Designing a minibinder against a nuclear transport factor 2 family protein

The target is a nuclear transport factor 2 family protein from Pseudomonadota.

Target sequence: MSMSRLPKGNSIIFIEVTKMTPGDIQEIKALNAKYNFSIDEGNAEAWAGCFTTDGAFNAAIEGETPKGTEQLKAFVPTGIATFGTMYHLTTNEIISVDGENASQKCYLQFFTKKDGAIDGFICVYDDWLKRENGAWKYSRRDVISKDRFSHLEV

Starting binder: SDKIKELLKQLGKQFARAALLQMDLDANPGGLSKEERKEIEKELKEAKKKAKELIKKIKKEKQ

Folding the sequences together gives this model.
């Protein structure tokens, strides 16, 4: 009965289609790019808009972190003052979608230039996402730093 | 409100300070002495404490 291979393939296809949609994956990747350019360009409104209304950006171990649109917007100018020129480059996305919720893990290459020094960081983003008003948003984005390298000369 | 804007600016500074300190801890496992790590951890705890106090002030100012 070669039908067992075809129905098995059909079962696999059905499971994959219901749990992962190409449109959702593309939308979340677009969100990542919007996030990266928004923060690098100092666009507090656009950057905070990547998060849900009560979303959180966690760049430190547990405790107080920017939460909600107001605190997220306030972070952007102080981030620039602290880090200087920033470049966020994300890759290696692993995205899981389950209805109106999603998760992502990806690498971040984070580069800064301040006072003639260039620093580079290898970080991991751990993300929880949900749809808000029809758009994918981060409900929580955690940054886990892995490695740092810097140059004294620019 | 101008007072809330100033408190948010101060809060953002503590968030950015905490982020930088955490990155130093996570990204320099072999480049920090035990004493250096302890000092950074102390500064990180201070930044988190100040952030918590600022959040309370903002909530009170909005009442």
């Amino acid at each position: 009965m070669s039908m067992s291979r075809l129905p098995k393939g059909n079962s696999i296809i059905f499971i994959e289609v219901t749990k992962m949609t190409p449109g959702d994956i593309q939308e979340i990747k677009a969100l990542n790019a919007k996030y990266n350019f928004s923060i690098d360009e100092g666009n507090a409104e656009a950057w905070a808009g990547c998060f849900t209304t009560d979303g959180a950006f966690n760049a430190a171990i547990e405790g107080e972190t920017p939460k909600g649109t107001e605190q997220l917007k306030a972070f952007v100018p102080t981030g620039i003052a602290t880090f200087g020129t920033m470049y966020h480059l994300t890759t290696n996305e692993i995205i899981s979608v389950d209805g109106e919720n999603a998760s992502q893990k990806c690498y971040l290459q984070f580069f800064t230039k301040k006072d003639g020094a260039i620093d580079g960081f290898i970080c991991v983003y751990d993300d929880w996402l949900k749809r808000e008003n029809g758009a994918w948003k981060y409900s929580r984005r955690d940054v886990i730093s892995k490695d740092r390298f810097s140059h004294l000369e620019v | 409100s101008d007072k809330i804007k100033e408190l948010l600016k101060q809060l953002g500074k503590q968030f950015a300070r905490a982020a930088l300190l955490q990155m130093d801890l996570d990204a320099n496992p072999g480049g920090l002495s035990k004493e250096e790590r302890k000092e950074i951890e102390k500064e990180l705890k201070e930044a988190k404490k100040k952030a918590k106090e600022l959040i309370k002030k903002i909530k009170k100012e909005k009442q």

All structures and binding outcomes here are computational predictions, and none has been measured.

How do the binder replacements L8->N and A16->V affect complex formation? It is predicted to be disfavoured, so the starting design remains the incumbent, the best so far. In the binder's first helix, L8 rests against target E70 and A74, and A16 against target T82. The candidate has no reliable pose. Losing a nonpolar contact or crowding a snug site with branched valine could each be responsible.

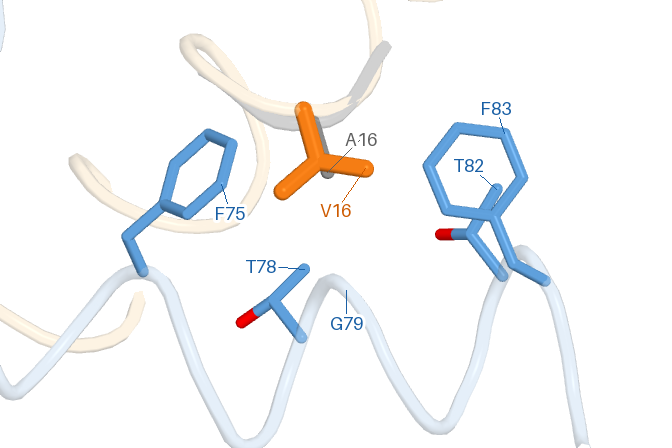
A16->V beside target T78, T82 and F83, with the old side chain gray, the new one orange and target residues blue. In every panel, a dashed line is a polar contact in that particular model; the discussion ignores those that don't recur across predictions.

Would the Q22->E candidate bind less well than the incumbent? No, about as well by prediction, and it is not kept. On the first helix, Q22 touches target A60 and I61 and hydrogen-bonds to the I61 backbone. Glutamate lacks the amide donor and only packs against I61, so that bond seems dispensable.

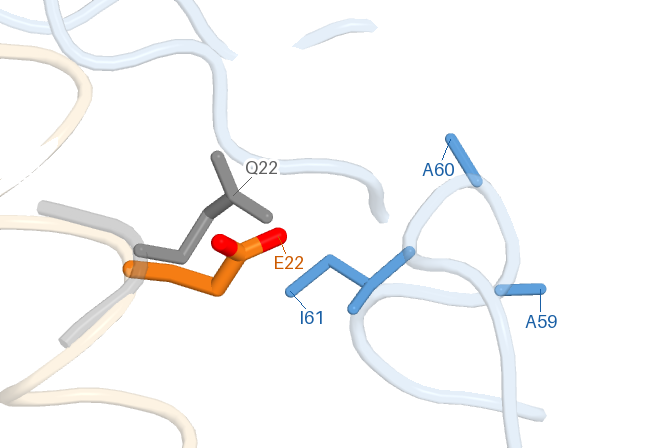
Q22->E near target A59, A60 and I61.

Are L8->M, K9->R and D26->G together positive, negative or null for predicted affinity? Null, most likely, and the incumbent stays. Methionine keeps the leucine's contacts and adds target Q71, while binder position 9 only grazes target T78 with either residue. Glycine gives up most of D26's packing on target S145. Small gains and losses may cancel.

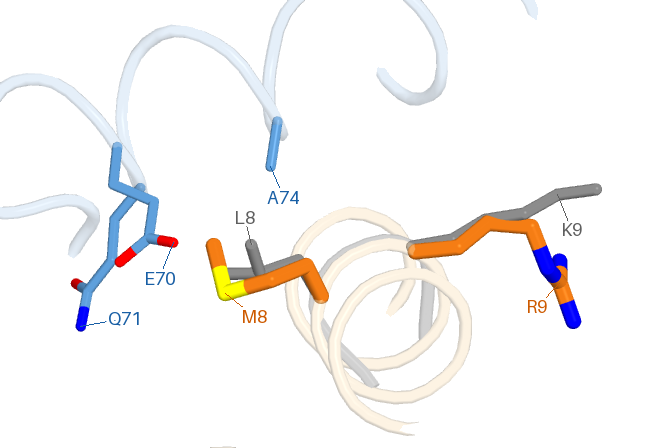
L8->M and K9->R, with target E70, Q71 and A74.

In what direction, if any, would D24->T with P29->N move binding? Upward in the model, making this the new incumbent. Binder D24's salt bridge to target R148 becomes a hydrogen bond from threonine. In the binder's loop, asparagine bonds to the R148 backbone, where proline made no lasting contact. Binder N28 also gains a backbone bond with target K146, and A16 meets target F75. Closer pairing with the target strand may help, though neither replacement is tested alone.

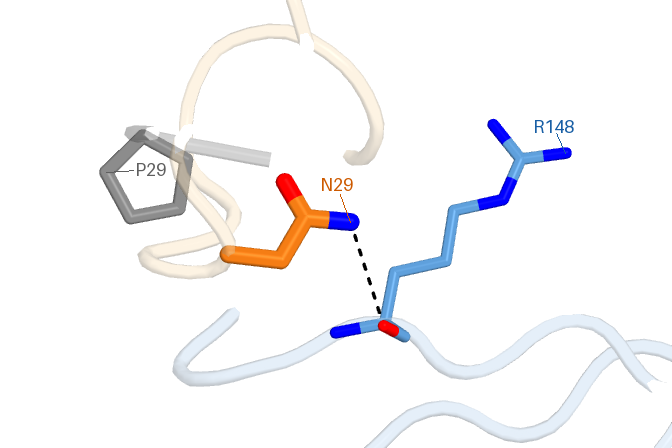
P29->N near target R148, with the old binder laid onto the new pose.

Does T24->E leave the target bound more firmly? Yes, more firmly as computed, and it is carried forward. The contacts do not explain why. Glutamate has no persistent partner, the threonine's bond to target R148 goes, and so do the new bonds from binder N28 and N29, although binder A27 gains packing on target F121. Longer-range attraction to R148 or glutamate's greater liking for helices might contribute.

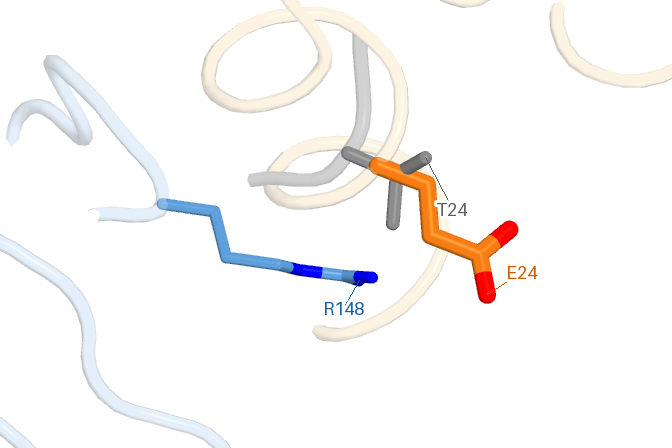
T24->E near target R148.

What do A19->T and N28->W do to affinity? They are predicted to reduce it, and both are dropped. Binder A19 lies against target F83, whereas threonine touches target A59 instead. In the loop, N28 brushes target R148 and tryptophan finds no stable partner. A polar, branched residue may suit the F83 surface poorly, but the tryptophan could share the blame.

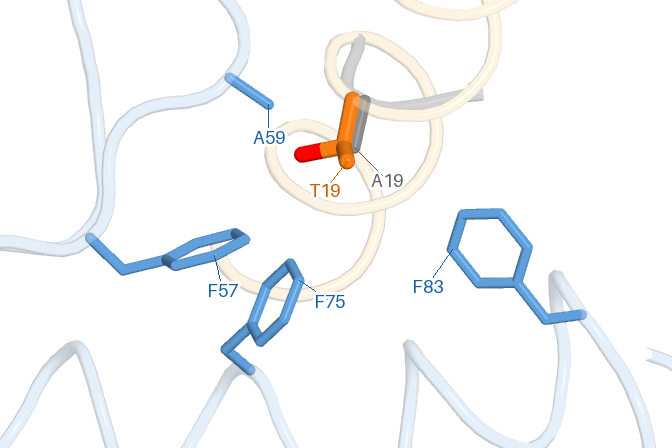
A19->T among target F57, A59, F75 and F83.

What should F15->L do to complex formation? It is predicted to be strongly disfavoured, so the incumbent holds. From the first helix, binder F15 spreads across target E64, T65, P66, Q71 and F75. Leucine retains P66 and F75 and picks up I61, but loses the rest. Being hydrophobic is apparently not enough here, and a flat ring probably fits better.

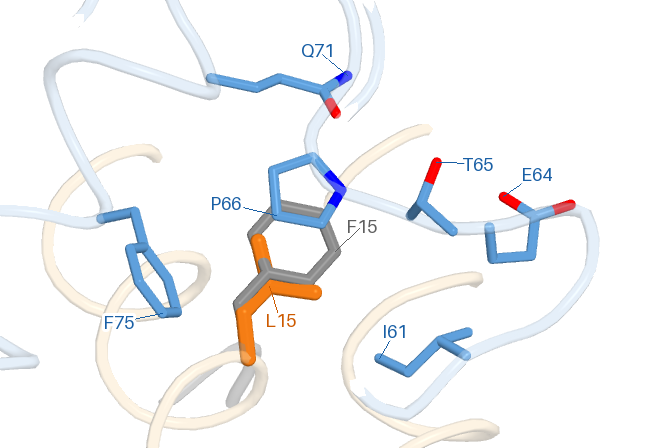
F15->L among target I61, E64, T65, P66, Q71 and F75.

Would a candidate with A18->G, Q22->P and A27->L bind less well? Yes, far less well according to the prediction, and it is set aside. Binder position 18 hardly meets the target either way, and proline keeps Q22's contact with target A60. Leucine packs more widely than A27, over target F121, S145, D147 and R148, but the backbone bond to R148 disappears. Glycine and proline also tend to destabilize helices, so the cause is uncertain.

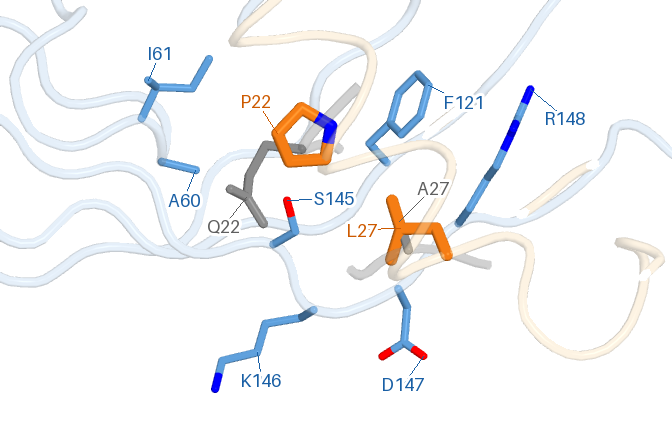
A27->L and Q22->P, with target A60, I61, F121 and S145 through R148.

How does I55->V rate for predicted affinity? Null, most likely, so isoleucine stays. On the binder's second helix, I55 leans on target E64, while the shorter valine merely skims E64 and Q71. Nonpolar packing against this polar patch seems to be worth little.

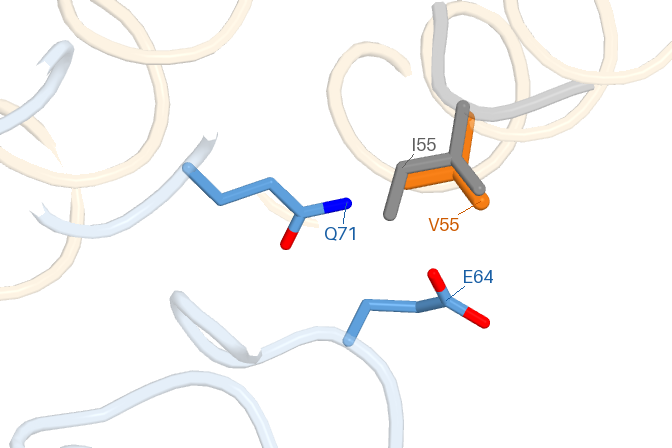
I55->V beside target E64 and Q71.

Which way, if any, would K9->Q, F15->L and N29->R shift binding? Sharply downward in the model, and none is retained. Binder position 9 still only grazes target T78, and arginine bonds to the target K146 backbone, where N29 had no steady partner. Leucine again loses the ring's contacts with target E64 and Q71. Since F15->L alone is so costly, it is the likeliest cause.

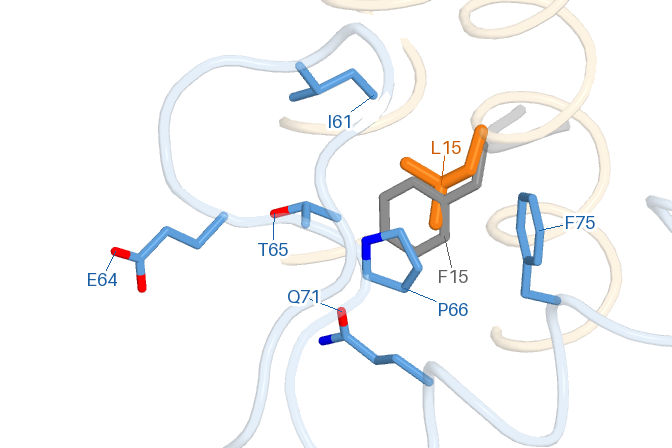
F15->L with target I61, E64, T65, P66, Q71 and F75.

Is the target held more firmly with Q22->M and M23->W? No, much less firmly by prediction, and the incumbent stands. Binder position 22 still touches target A60. Tryptophan meets the same target aromatics as M23, namely F83, F110 and F121, but binder A27 loses F121. The contacts change too little to settle the cause, though flexible methionine may fit this cluster better than a large, rigid ring.

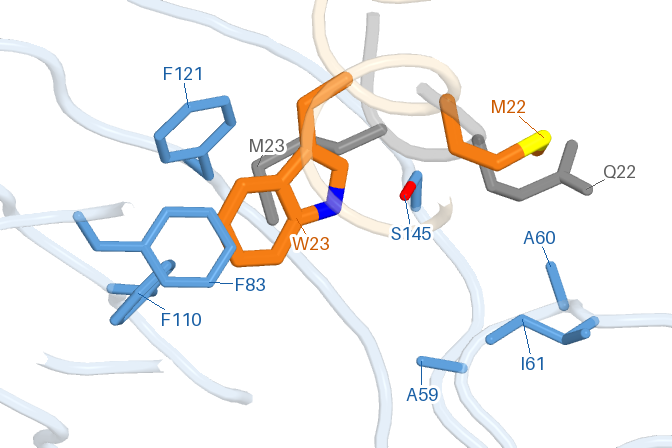
M23->W and Q22->M, with target A60, F83, F110 and F121.

What happens to affinity with F15->W, D26->S and K48->R? It is expected to fall, so the candidate is passed over. Tryptophan covers much the same patch as F15 and bonds to the target E64 backbone, and serine keeps D26's contact with target S145. On the second helix, arginine trades K48's bonds to the target I61 and E62 backbone for a salt bridge with E62. Binder L11 loses target Q71 and A27 loses F121, hinting that the larger ring may nudge the first helix.

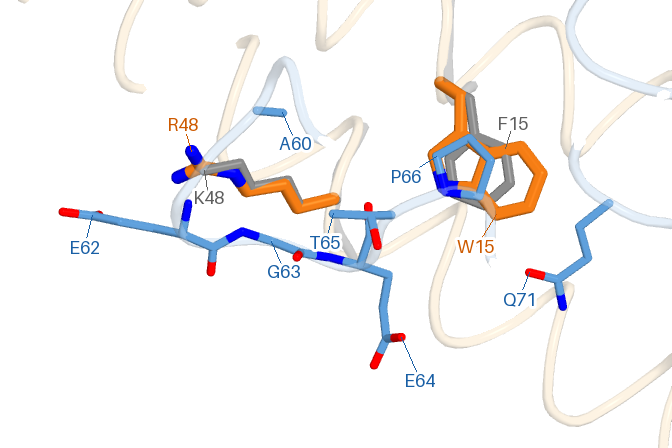
F15->W and K48->R, with target E62 through P66 and Q71.

How is complex formation affected by F15->H, L20->K and N28->D? It is predicted to be favoured, and this candidate becomes the incumbent. Histidine keeps a flat ring against target E64, T65, P66 and F75, though it lets go of Q71. Lysine packs on target T82 and F83 as leucine did, presumably through its hydrocarbon stem, despite the like charge of target K114 nearby. D28 has no lasting contact, but binder N29 regains its bond to the R148 backbone. The credit cannot be divided.

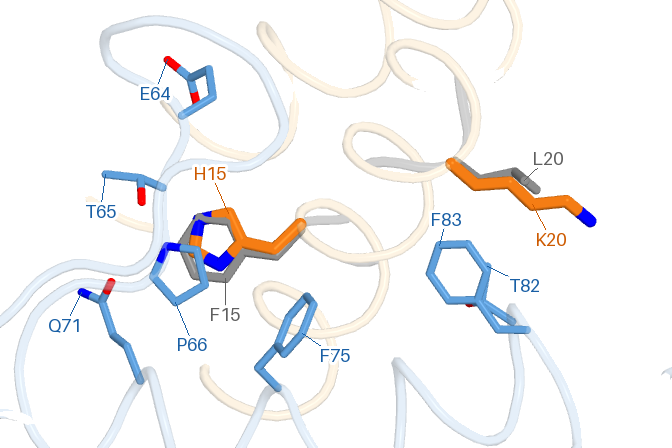
F15->H and L20->K, with target E64, T65, P66, F75, T82 and F83.

Would K48->R with I55->N bind less well? No, it is predicted to bind better, and both replacements are kept. By now binder K48 scarcely reaches the target and I55 has no steady contact. Arginine lies against target E62 and G63, asparagine hydrogen-bonds to target E64 and Q71, and binder A19 regains target F83. Polar partners plausibly suit this acidic loop, although neither replacement is isolated, and R48 also appeared in a poorer candidate.

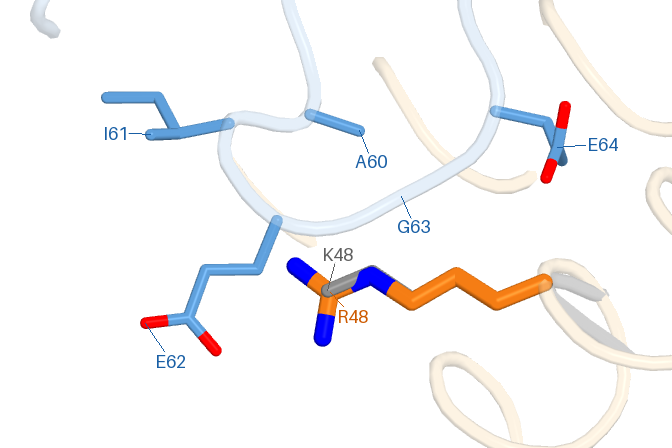
K48->R beside target A60 through E64.

Do A16->K and A27->V count as positive, negative or null for predicted affinity? Strongly negative, most likely, and the alanines stay. Binder A16 sits against target T78 and T82, while lysine only brushes T82. Valine loses A27's packing on target F121, D147 and R148 and its backbone bond to R148. Binder G12's backbone bond to T78 goes too. Larger side chains may prevent the helix from lying close.

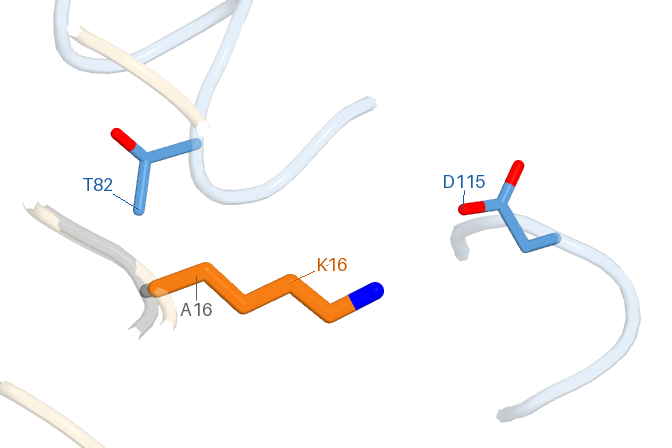
A16->K near target T82 and D115, with the old binder laid onto the new pose.

In what direction would L11->F with A18->N take binding? Far downward as modelled, leaving the incumbent in place. Phenylalanine extends binder L11's contact with target Q71 to E64, T65 and P66, while position 18 still barely meets target A60. Binder H15 gains backbone partners, but A16 loses target T78, A19 loses F83 and A27 loses its bond to R148. Local gains may come at the expense of the whole helix's seating.

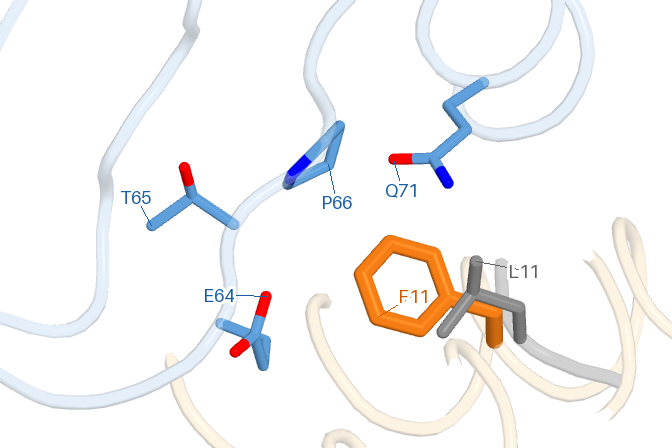
L11->F among target E64, T65, P66 and Q71.

Do L8->F, D26->N and K52->N give a firmer hold on the target? No, the predicted hold is weaker, and they are discarded. Binder positions 8 and 26 keep their partners, target E70 and Q71 for the former and S145 for the latter. Asparagine largely loses K52's contact with target E64, along with a complementary charge. Binder E24 gains a salt bridge to target R148, but K62 loses one to target E70, A19 loses F83 and A27 loses its backbone bond. These losses may outweigh the gain.

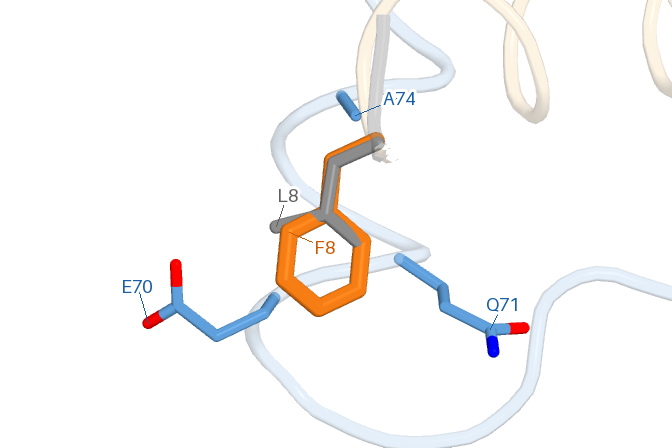
L8->F beside target E70, Q71 and A74.

The best design overall carries F15->H, L20->K, D24->E, N28->D, P29->N, K48->R and I55->N. It is predicted to bind far better than the start, with a confidently modelled interface.

Final binder: SDKIKELLKQLGKQHARAAKLQMELDADNGGLSKEERKEIEKELKEARKKAKELNKKIKKEKQ

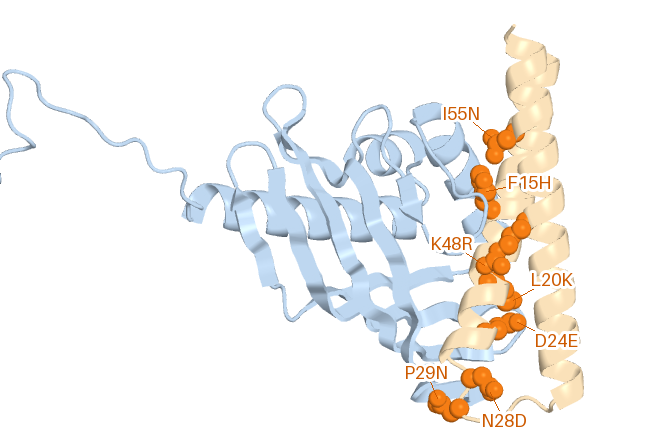
The whole final complex, with the target pale blue, the binder pale orange and side chains that differ from the start as orange spheres.

What does this target want from a binder? The predictions favor a first helix that lies close, with small residues at binder positions 12, 16, 19 and 27, facing target T78, T82, F83 and the strand around R148. They favor a modest flat ring, histidine or phenylalanine, at position 15 against target P66 and F75, and methionine at 23 among target F83, F110 and F121. Leucines at 8 and 11 cover target E70 and Q71. Polar residues suit the edges: glutamate at 24, asparagine at 29 for the R148 backbone, and R48, K52, N55 and K62 along target E62, E64, Q71 and E70. The clearest thing to avoid is leucine at 15. On evidence from combined replacements, the predictions also disfavor extra bulk at 11, 16, 19, 23 and 27, and new helix-breaking residues within the first helix.